User: The target is a RelE/ParE family toxin from a type II toxin-antitoxin system of Marinobacter, and the binder is a nanobody.

Target sequence: MKHREVRLTDGALQDINNAVNFYDQIEYGLGRYFFDSIITDMEALEFFGGLHQQRFGHYASPAKRFPFIIYYKIGETFVDVRAVLDTRENPVNTDKRLER

Starting nanobody: QVQLQESGGGLVQAGGSLRLSCAASGRTDSIYIMAWFRQTPGKEREFVAAIRWSRSFTLYADSVKGRLTISRGNAKNTVSLQMNVLKPDDTAVYYCAALASDSKRLFDYWGQGTQVTVSS

Computed backbone of the complex, before any changes:
Amino acid sequence: MKHREVRLTDGALQDINNAVNFYDQIEYGLGRYFFDSIITDMEALEFFGGLHQQRFGHYASPAKRFPFIIYYKIGETFVDVRAVLDTRENPVNTDKRLER
Amino acid sequence: QVQLQESGGGLVQAGGSLRLSCAASGRTDSIYIMAWFRQTPGKEREFVAAIRWSRSFTLYADSVKGRLTISRGNAKNTVSLQMNVLKPDDTAVYYCAALASDSKRLFDYWGQGTQVTVSS
Repeated sequence: MKHREVRLTDGALQDINNAVNFYDQIEYGLGRYFFDSIITDMEALEFFGGLHQQRFGHYASPAKRFPFIIYYKIGETFVDVRAVLDTRENPVNTDKRLER
Repeated sequence: QVQLQESGGGLVQAGGSLRLSCAASGRTDSIYIMAWFRQTPGKEREFVAAIRWSRSFTLYADSVKGRLTISRGNAKNTVSLQMNVLKPDDTAVYYCAALASDSKRLFDYWGQGTQVTVSS
């Protein structure tokens, strides 16, 4: 199977940046570790997009090393990452983030 | 320390193409990710594309919708941004950026920028 181009919405980019800042405030270097881990999770979507369960009308890929879920839509040639959210967040907030 | 130099900007008509290049020098073995950002006057810098150096994974802002392609350049320690079907909205200063092993923030190294102007 050919891979798909991974794309990020502005909201997803903001989610990642916010999480990086949050983890850096907890421990020096943890934000960069989070970033590297999430990028690796998104890399897998190039080939394995569409193989996850759906939640809130989106595919939901659990992050491997952090308590986050990558929410995405899929097309023939692309994966659109719409949000990268903490699994402990209020579901109402998740629903709002994914309304686009 | 890493130094970045962009090239390839210029004036092009709508629908045209440009290829930007970014050359890295200094401690280039410390680079993990190279990226392109762009900025129009009065707005904040906008992410365009990134490439993960060791695995050739690429990542794009959805706003560029497959019209822009980041890749490794032909020369060592370079990346390219192939820009196709250009629109007036693509007019901006394009910046090359790097995430390196000594980065305190995600992208601490930046080039000087190259102007891309797309006329209608």

What is the site like?

Expert: It combines a target strand, E5 to L8, with helices and nearby loops. Hydrophobic residues such as V6, V20, F35, I39 and M42 lie beside charged ones, including R32, D36, E43 and E46. The complexes are modelled, so all structures and binding outcomes are predictions rather than measurements. Numbering runs sequentially along each chain, without an antibody scheme.

User: The binder's F57, in CDR2, rests against target V6, I39, M42, E43 and E46. How does F to S at position 57 affect binding?

Expert: Predicted binding suffers greatly, and the starting design remains the incumbent, the best so far. No reliable pose emerges. Serine is probably too small and polar to replace the ring.

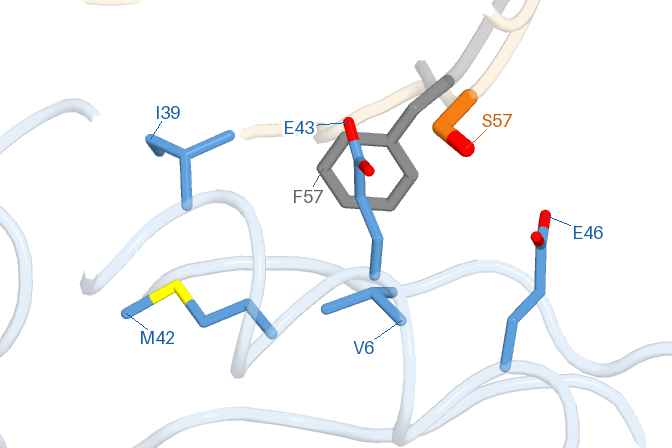
F to S at position 57, with the old side chain gray, the new one orange, and target V6, I39, M42, E43 and E46 blue. The close-ups each come from a single predicted structure, whose polar contacts are dashed; the text goes by what most predictions agree on, which may be fewer bonds.

User: In CDR3, L106 touches target V20 and F35. Would L to V at position 106 be a gain or a loss?

Expert: A predicted gain, making this design the incumbent. Valine keeps both contacts, and binder F107 now meets target F35, although binder S101 loses its backbone hydrogen bond to target R32. The shorter side chain may let the loop settle closer to F35.

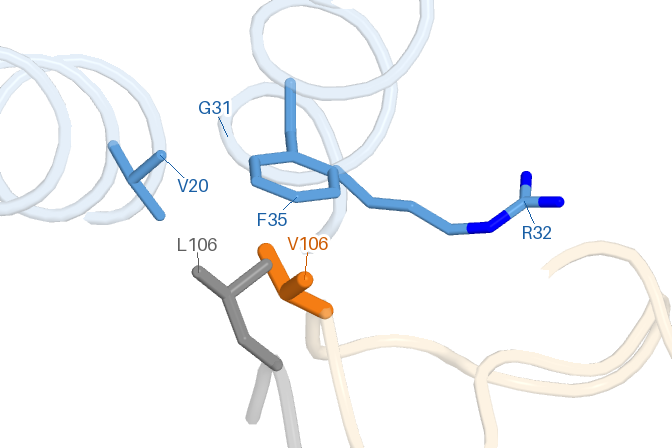
L to V at position 106, beside target V20, G31, R32 and F35.

User: Predict how F to K at position 57 affects complex formation, replacing the ring that lies between target V6 and the helix carrying E43 and E46.

Expert: Complex formation is predicted to be strongly disfavoured, and the binder cannot be placed with confidence. Lysine could in principle pair with the glutamates, but it probably suits the hydrophobic V6, I39 and M42 poorly.

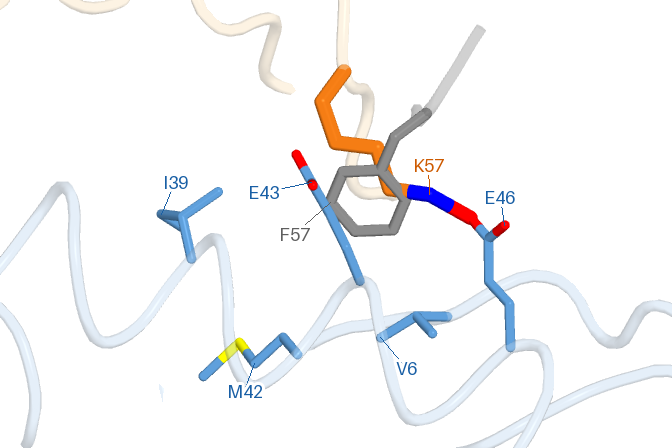
F to K at position 57, with target V6, I39, M42, E43 and E46.

User: R52 in CDR2 hydrogen-bonds to target T40 and forms a salt bridge with E43. Does R to K at position 52 compromise recognition?

Expert: No, predicted recognition improves, and the incumbent now carries K52 and V106. Lysine keeps the salt bridge and trades the T40 bond for contact with target I39. Its slimmer chain may fit better along the helix while still delivering a positive charge.

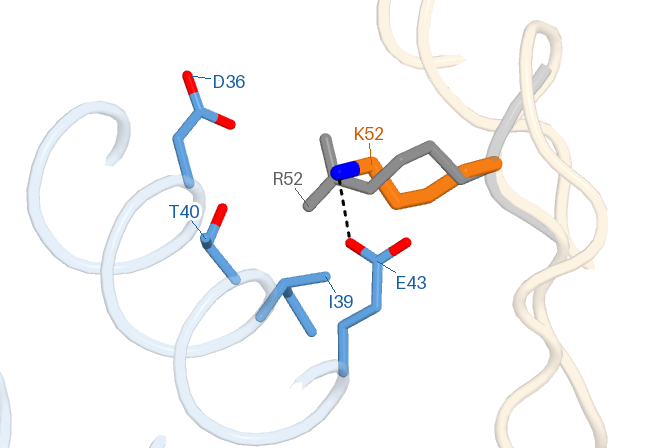
R to K at position 52, near target D36, I39, T40 and E43.

User: Will the target be bound less tightly after F to L at position 57, where the ring still meets target V6, I39, M42, E43 and E46?

Expert: Yes, far less tightly, by prediction. Leucine retains V6, E43 and E46 but misses I39 and M42, and binder L59 also loses M42. Binder S56 gains packing and a hydrogen bond with E43, apparently too little compensation. Hydrophobicity without the ring's reach seems insufficient.

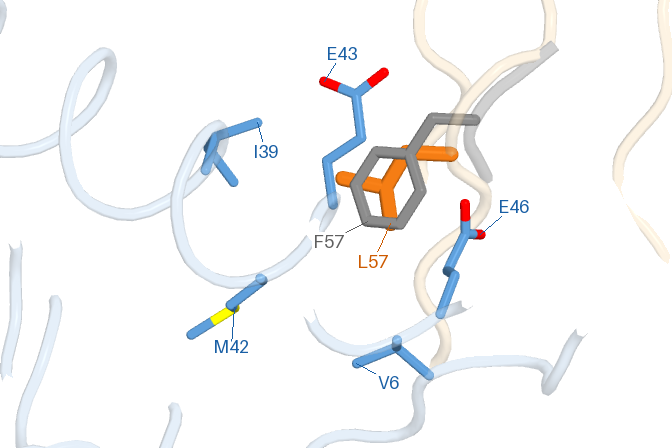
F to L at position 57, among target V6, I39, M42, E43 and E46.

User: L59 in CDR2 nestles against target V6, L8 and M42. Would the nanobody bind better or worse after L to P at position 59?

Expert: Worse, according to the prediction. Proline only grazes V6 and L8 and no longer reaches M42. It may also strain the backbone beside binder Y60, which pairs with the target strand.

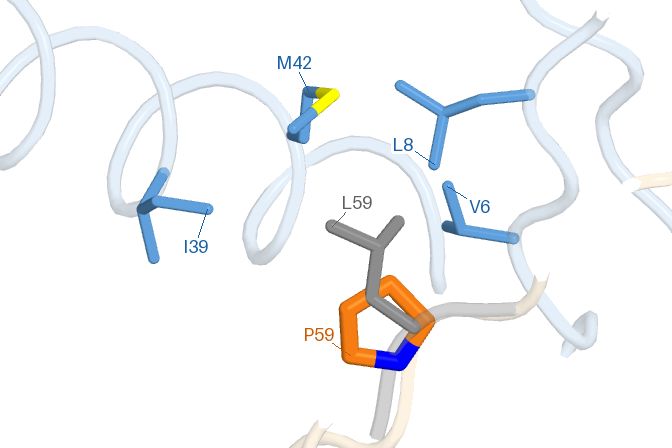
L to P at position 59, with target V6, L8, I39 and M42.

User: S103 in CDR3 makes a backbone hydrogen bond to target R32. Characterise the effect of S to W at position 103.

Expert: Unfavourable: modelled binding suffers. Tryptophan keeps that bond and adds no contact, so the contacts do not explain the decline.

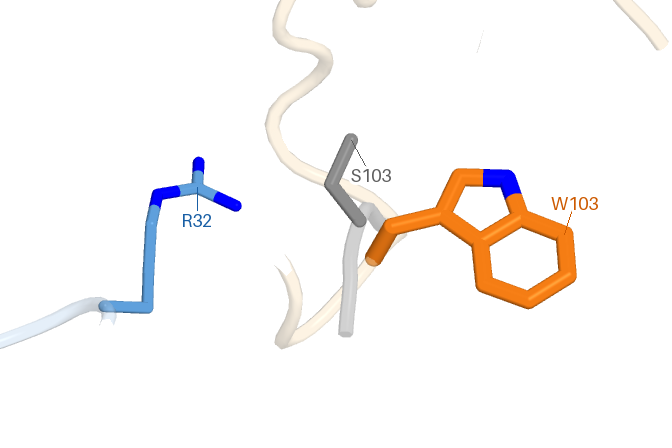
S to W at position 103, beside target R32.

User: I33 in CDR1 only brushes target F35. Is I to T at position 33 a gain or a loss?

Expert: A loss in predicted binding. Threonine makes no lasting contact with the target. Even a light hydrophobic touch may help here, or isoleucine may support the binder's own loops.

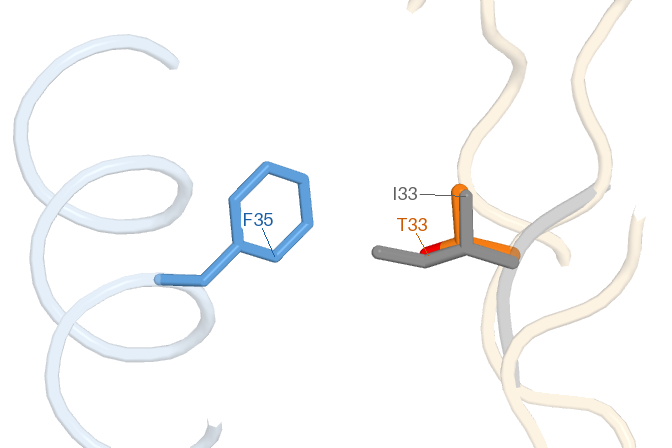
I to T at position 33, near target F35.

User: Y32 in CDR1 has marginal contact with target D36 and T40. What does Y to W at position 32 do to complex formation?

Expert: It is predicted to leave complex formation about the same, so the incumbent stays. The larger ring lies against target D36 and I39, but the added contact brings no evident benefit.

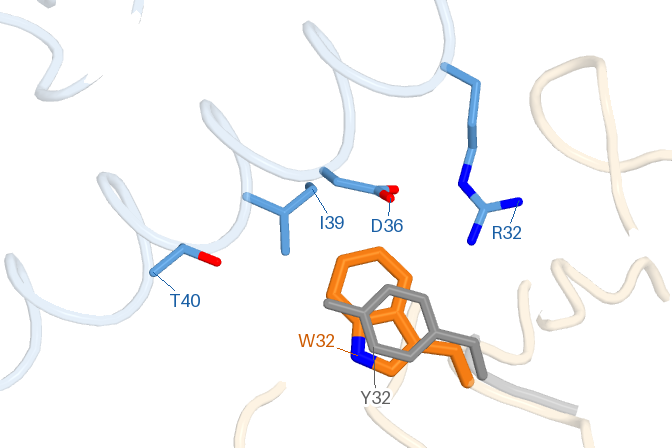
Y to W at position 32, with target R32, D36, I39 and T40.

User: The incumbent's V106 sits against target V20 and F35. Does V to F at position 106 compromise recognition?

Expert: Yes, predicted recognition is severely compromised. Phenylalanine keeps F35 but loses V20. Binder I33 gains contact with F35, while binder L59 and L99 lose target M42 and R32 respectively. Since valine also outperforms leucine, extra bulk here probably pushes the interface out of position.

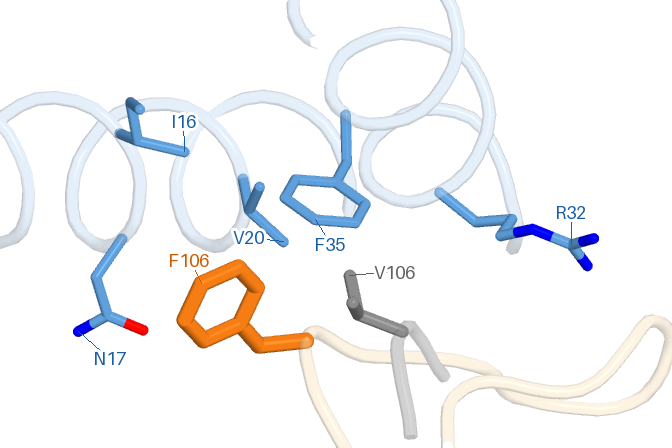
V to F at position 106, among target I16, N17, V20, R32 and F35.

User: Back to binder Y32, which skims target D36 and T40. Is the target held less tightly after Y to K at position 32?

Expert: No, it is expected to be held about equally tightly, and the mutation is not kept. Lysine forms a salt bridge with D36 but also approaches the target's positive R32, so attraction and repulsion may cancel.

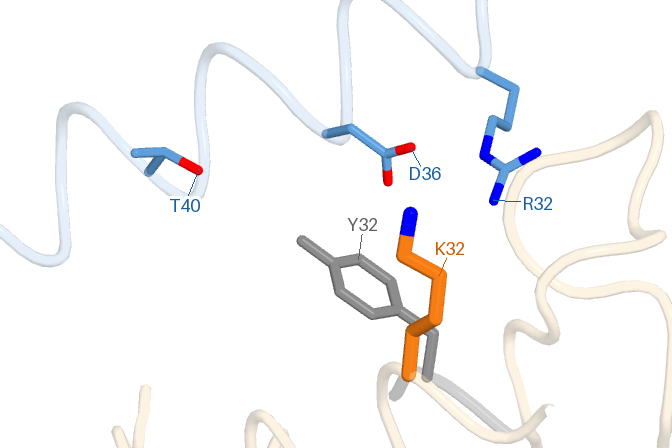
Y to K at position 32, near target R32, D36 and T40.

User: Would binding be better or worse after Y replaces the ring touching target V6, I39, M42, E43 and E46, that is, F to Y at position 57?

Expert: Much worse in the prediction, with no dependable pose to inspect. Tyrosine adds only a hydroxyl, which suggests that this spot lacks either room or a hydrogen-bond partner for it.

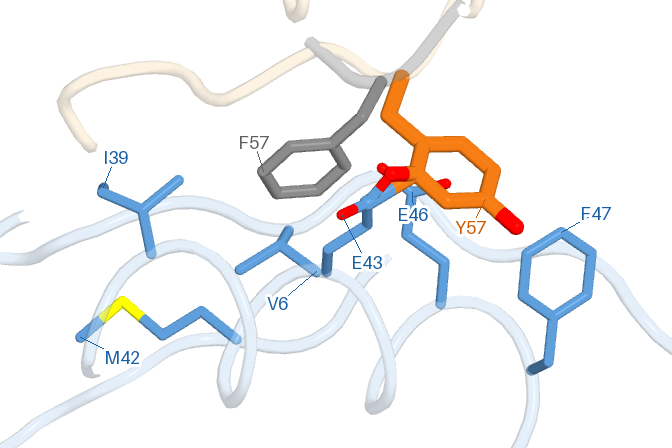
F to Y at position 57, with target V6, I39, M42, E43, E46 and F47.

User: With K52 and V106 in place, binder F57 covers the same target patch around I39 and M42. What is the effect of F to S at position 57 in this background?

Expert: Strongly unfavourable for predicted binding, and again the pose is uncertain. The retained mutations apparently do not relieve the need for phenylalanine.

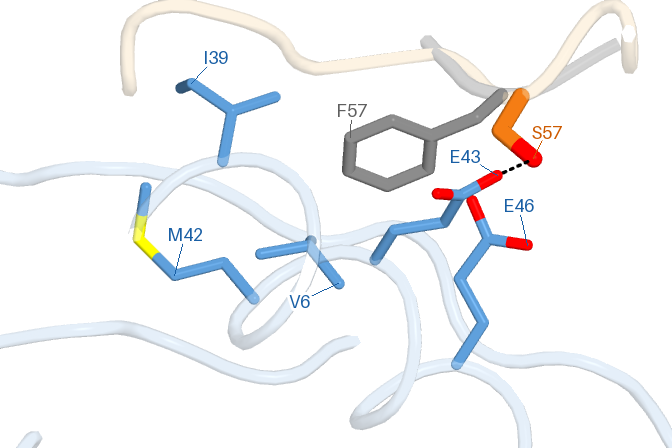
F to S at position 57, beside target V6, I39, M42, E43 and E46.

User: Binder L59 contacts target V6, L8 and M42. Would L to Q at position 59 be a gain or a loss?

Expert: A large predicted loss, leaving no trustworthy arrangement of the complex. A polar amide probably fits this hydrophobic patch badly. Together with the proline design, this suggests a need for both reach and nonpolar character.

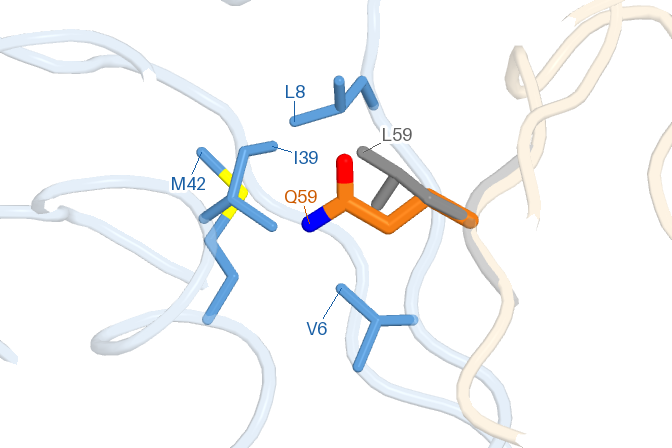
L to Q at position 59, overlaid on the earlier design's pose, with target V6, L8, I39 and M42.

User: R55 in CDR2 makes only glancing contact with target E43 in the incumbent. Predict the outcome of R to K at position 55.

Expert: Complex formation is predicted to be essentially unaffected, so R55 stays. Lysine makes a salt bridge with E43, perhaps of little value because binder K52 already pairs with that glutamate.

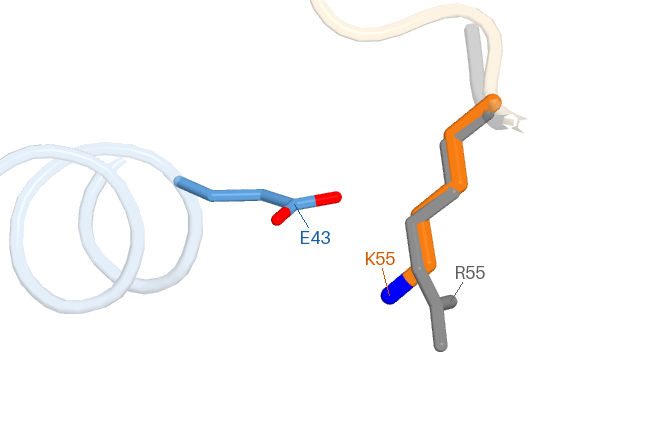
R to K at position 55, beside target E43.

User: L99 in CDR3 leans on target R32 and F35. Does L to Q at position 99 compromise recognition?

Expert: No, computed recognition improves, and this design becomes the incumbent. Glutamine gives up F35 but stays against R32 and hydrogen-bonds to both R32 and target D36. An amide can donate and accept hydrogen bonds, which likely suits this oppositely charged pair.

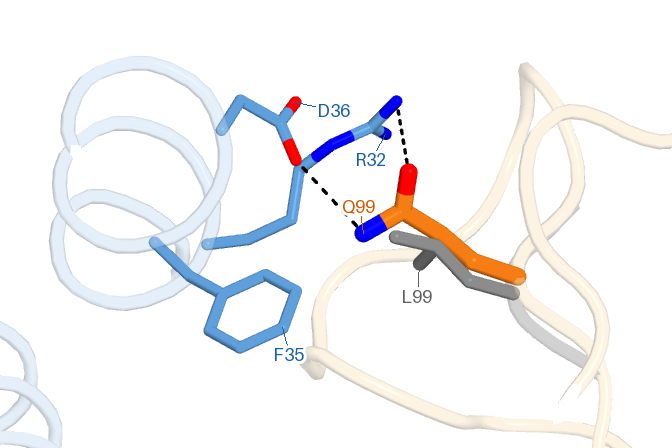
L to Q at position 99, with target R32, F35 and D36.

User: Which design is best overall?

Expert: The one combining R to K at position 52, L to Q at position 99 and L to V at position 106. It is predicted to bind far better than the starting nanobody, and its interface is modelled with confidence.

Final sequence: QVQLQESGGGLVQAGGSLRLSCAASGRTDSIYIMAWFRQTPGKEREFVAAIKWSRSFTLYADSVKGRLTISRGNAKNTVSLQMNVLKPDDTAVYYCAAQASDSKRVFDYWGQGTQVTVSS

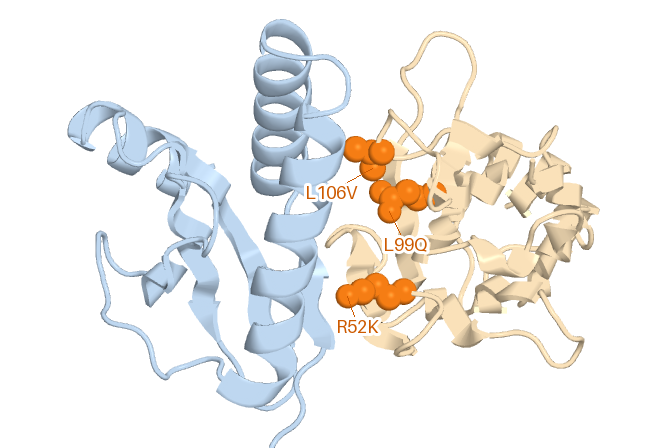
The whole final complex, with the target pale blue, the binder pale orange and the side chains that differ from the start as orange spheres.

User: What does this target want from a binder?

Expert: The predictions favour a closely fitted hydrophobic centre in CDR2, with F57 against target V6, I39 and M42, and L59 against V6, L8 and M42. Alongside it, the binder's framework residues Y60 and D62 form backbone hydrogen bonds with the target strand, and binder F47 touches target L13, though no mutation tests these.

Around that centre, they favour a compact hydrophobic valine at 106 against target V20 and F35, lysine at 52 spanning target I39 and E43, and glutamine at 99 bonding to target R32 and D36. Binder I33 and S103 are best retained, on the evidence of one substitution each.

They disfavour replacing F57, even with leucine or tyrosine, putting proline or glutamine at 59, and adding bulk at 106. Binder positions 32 and 55 tolerate the mutations tried without benefiting, so an extra contact or salt bridge does not by itself mean better predicted binding.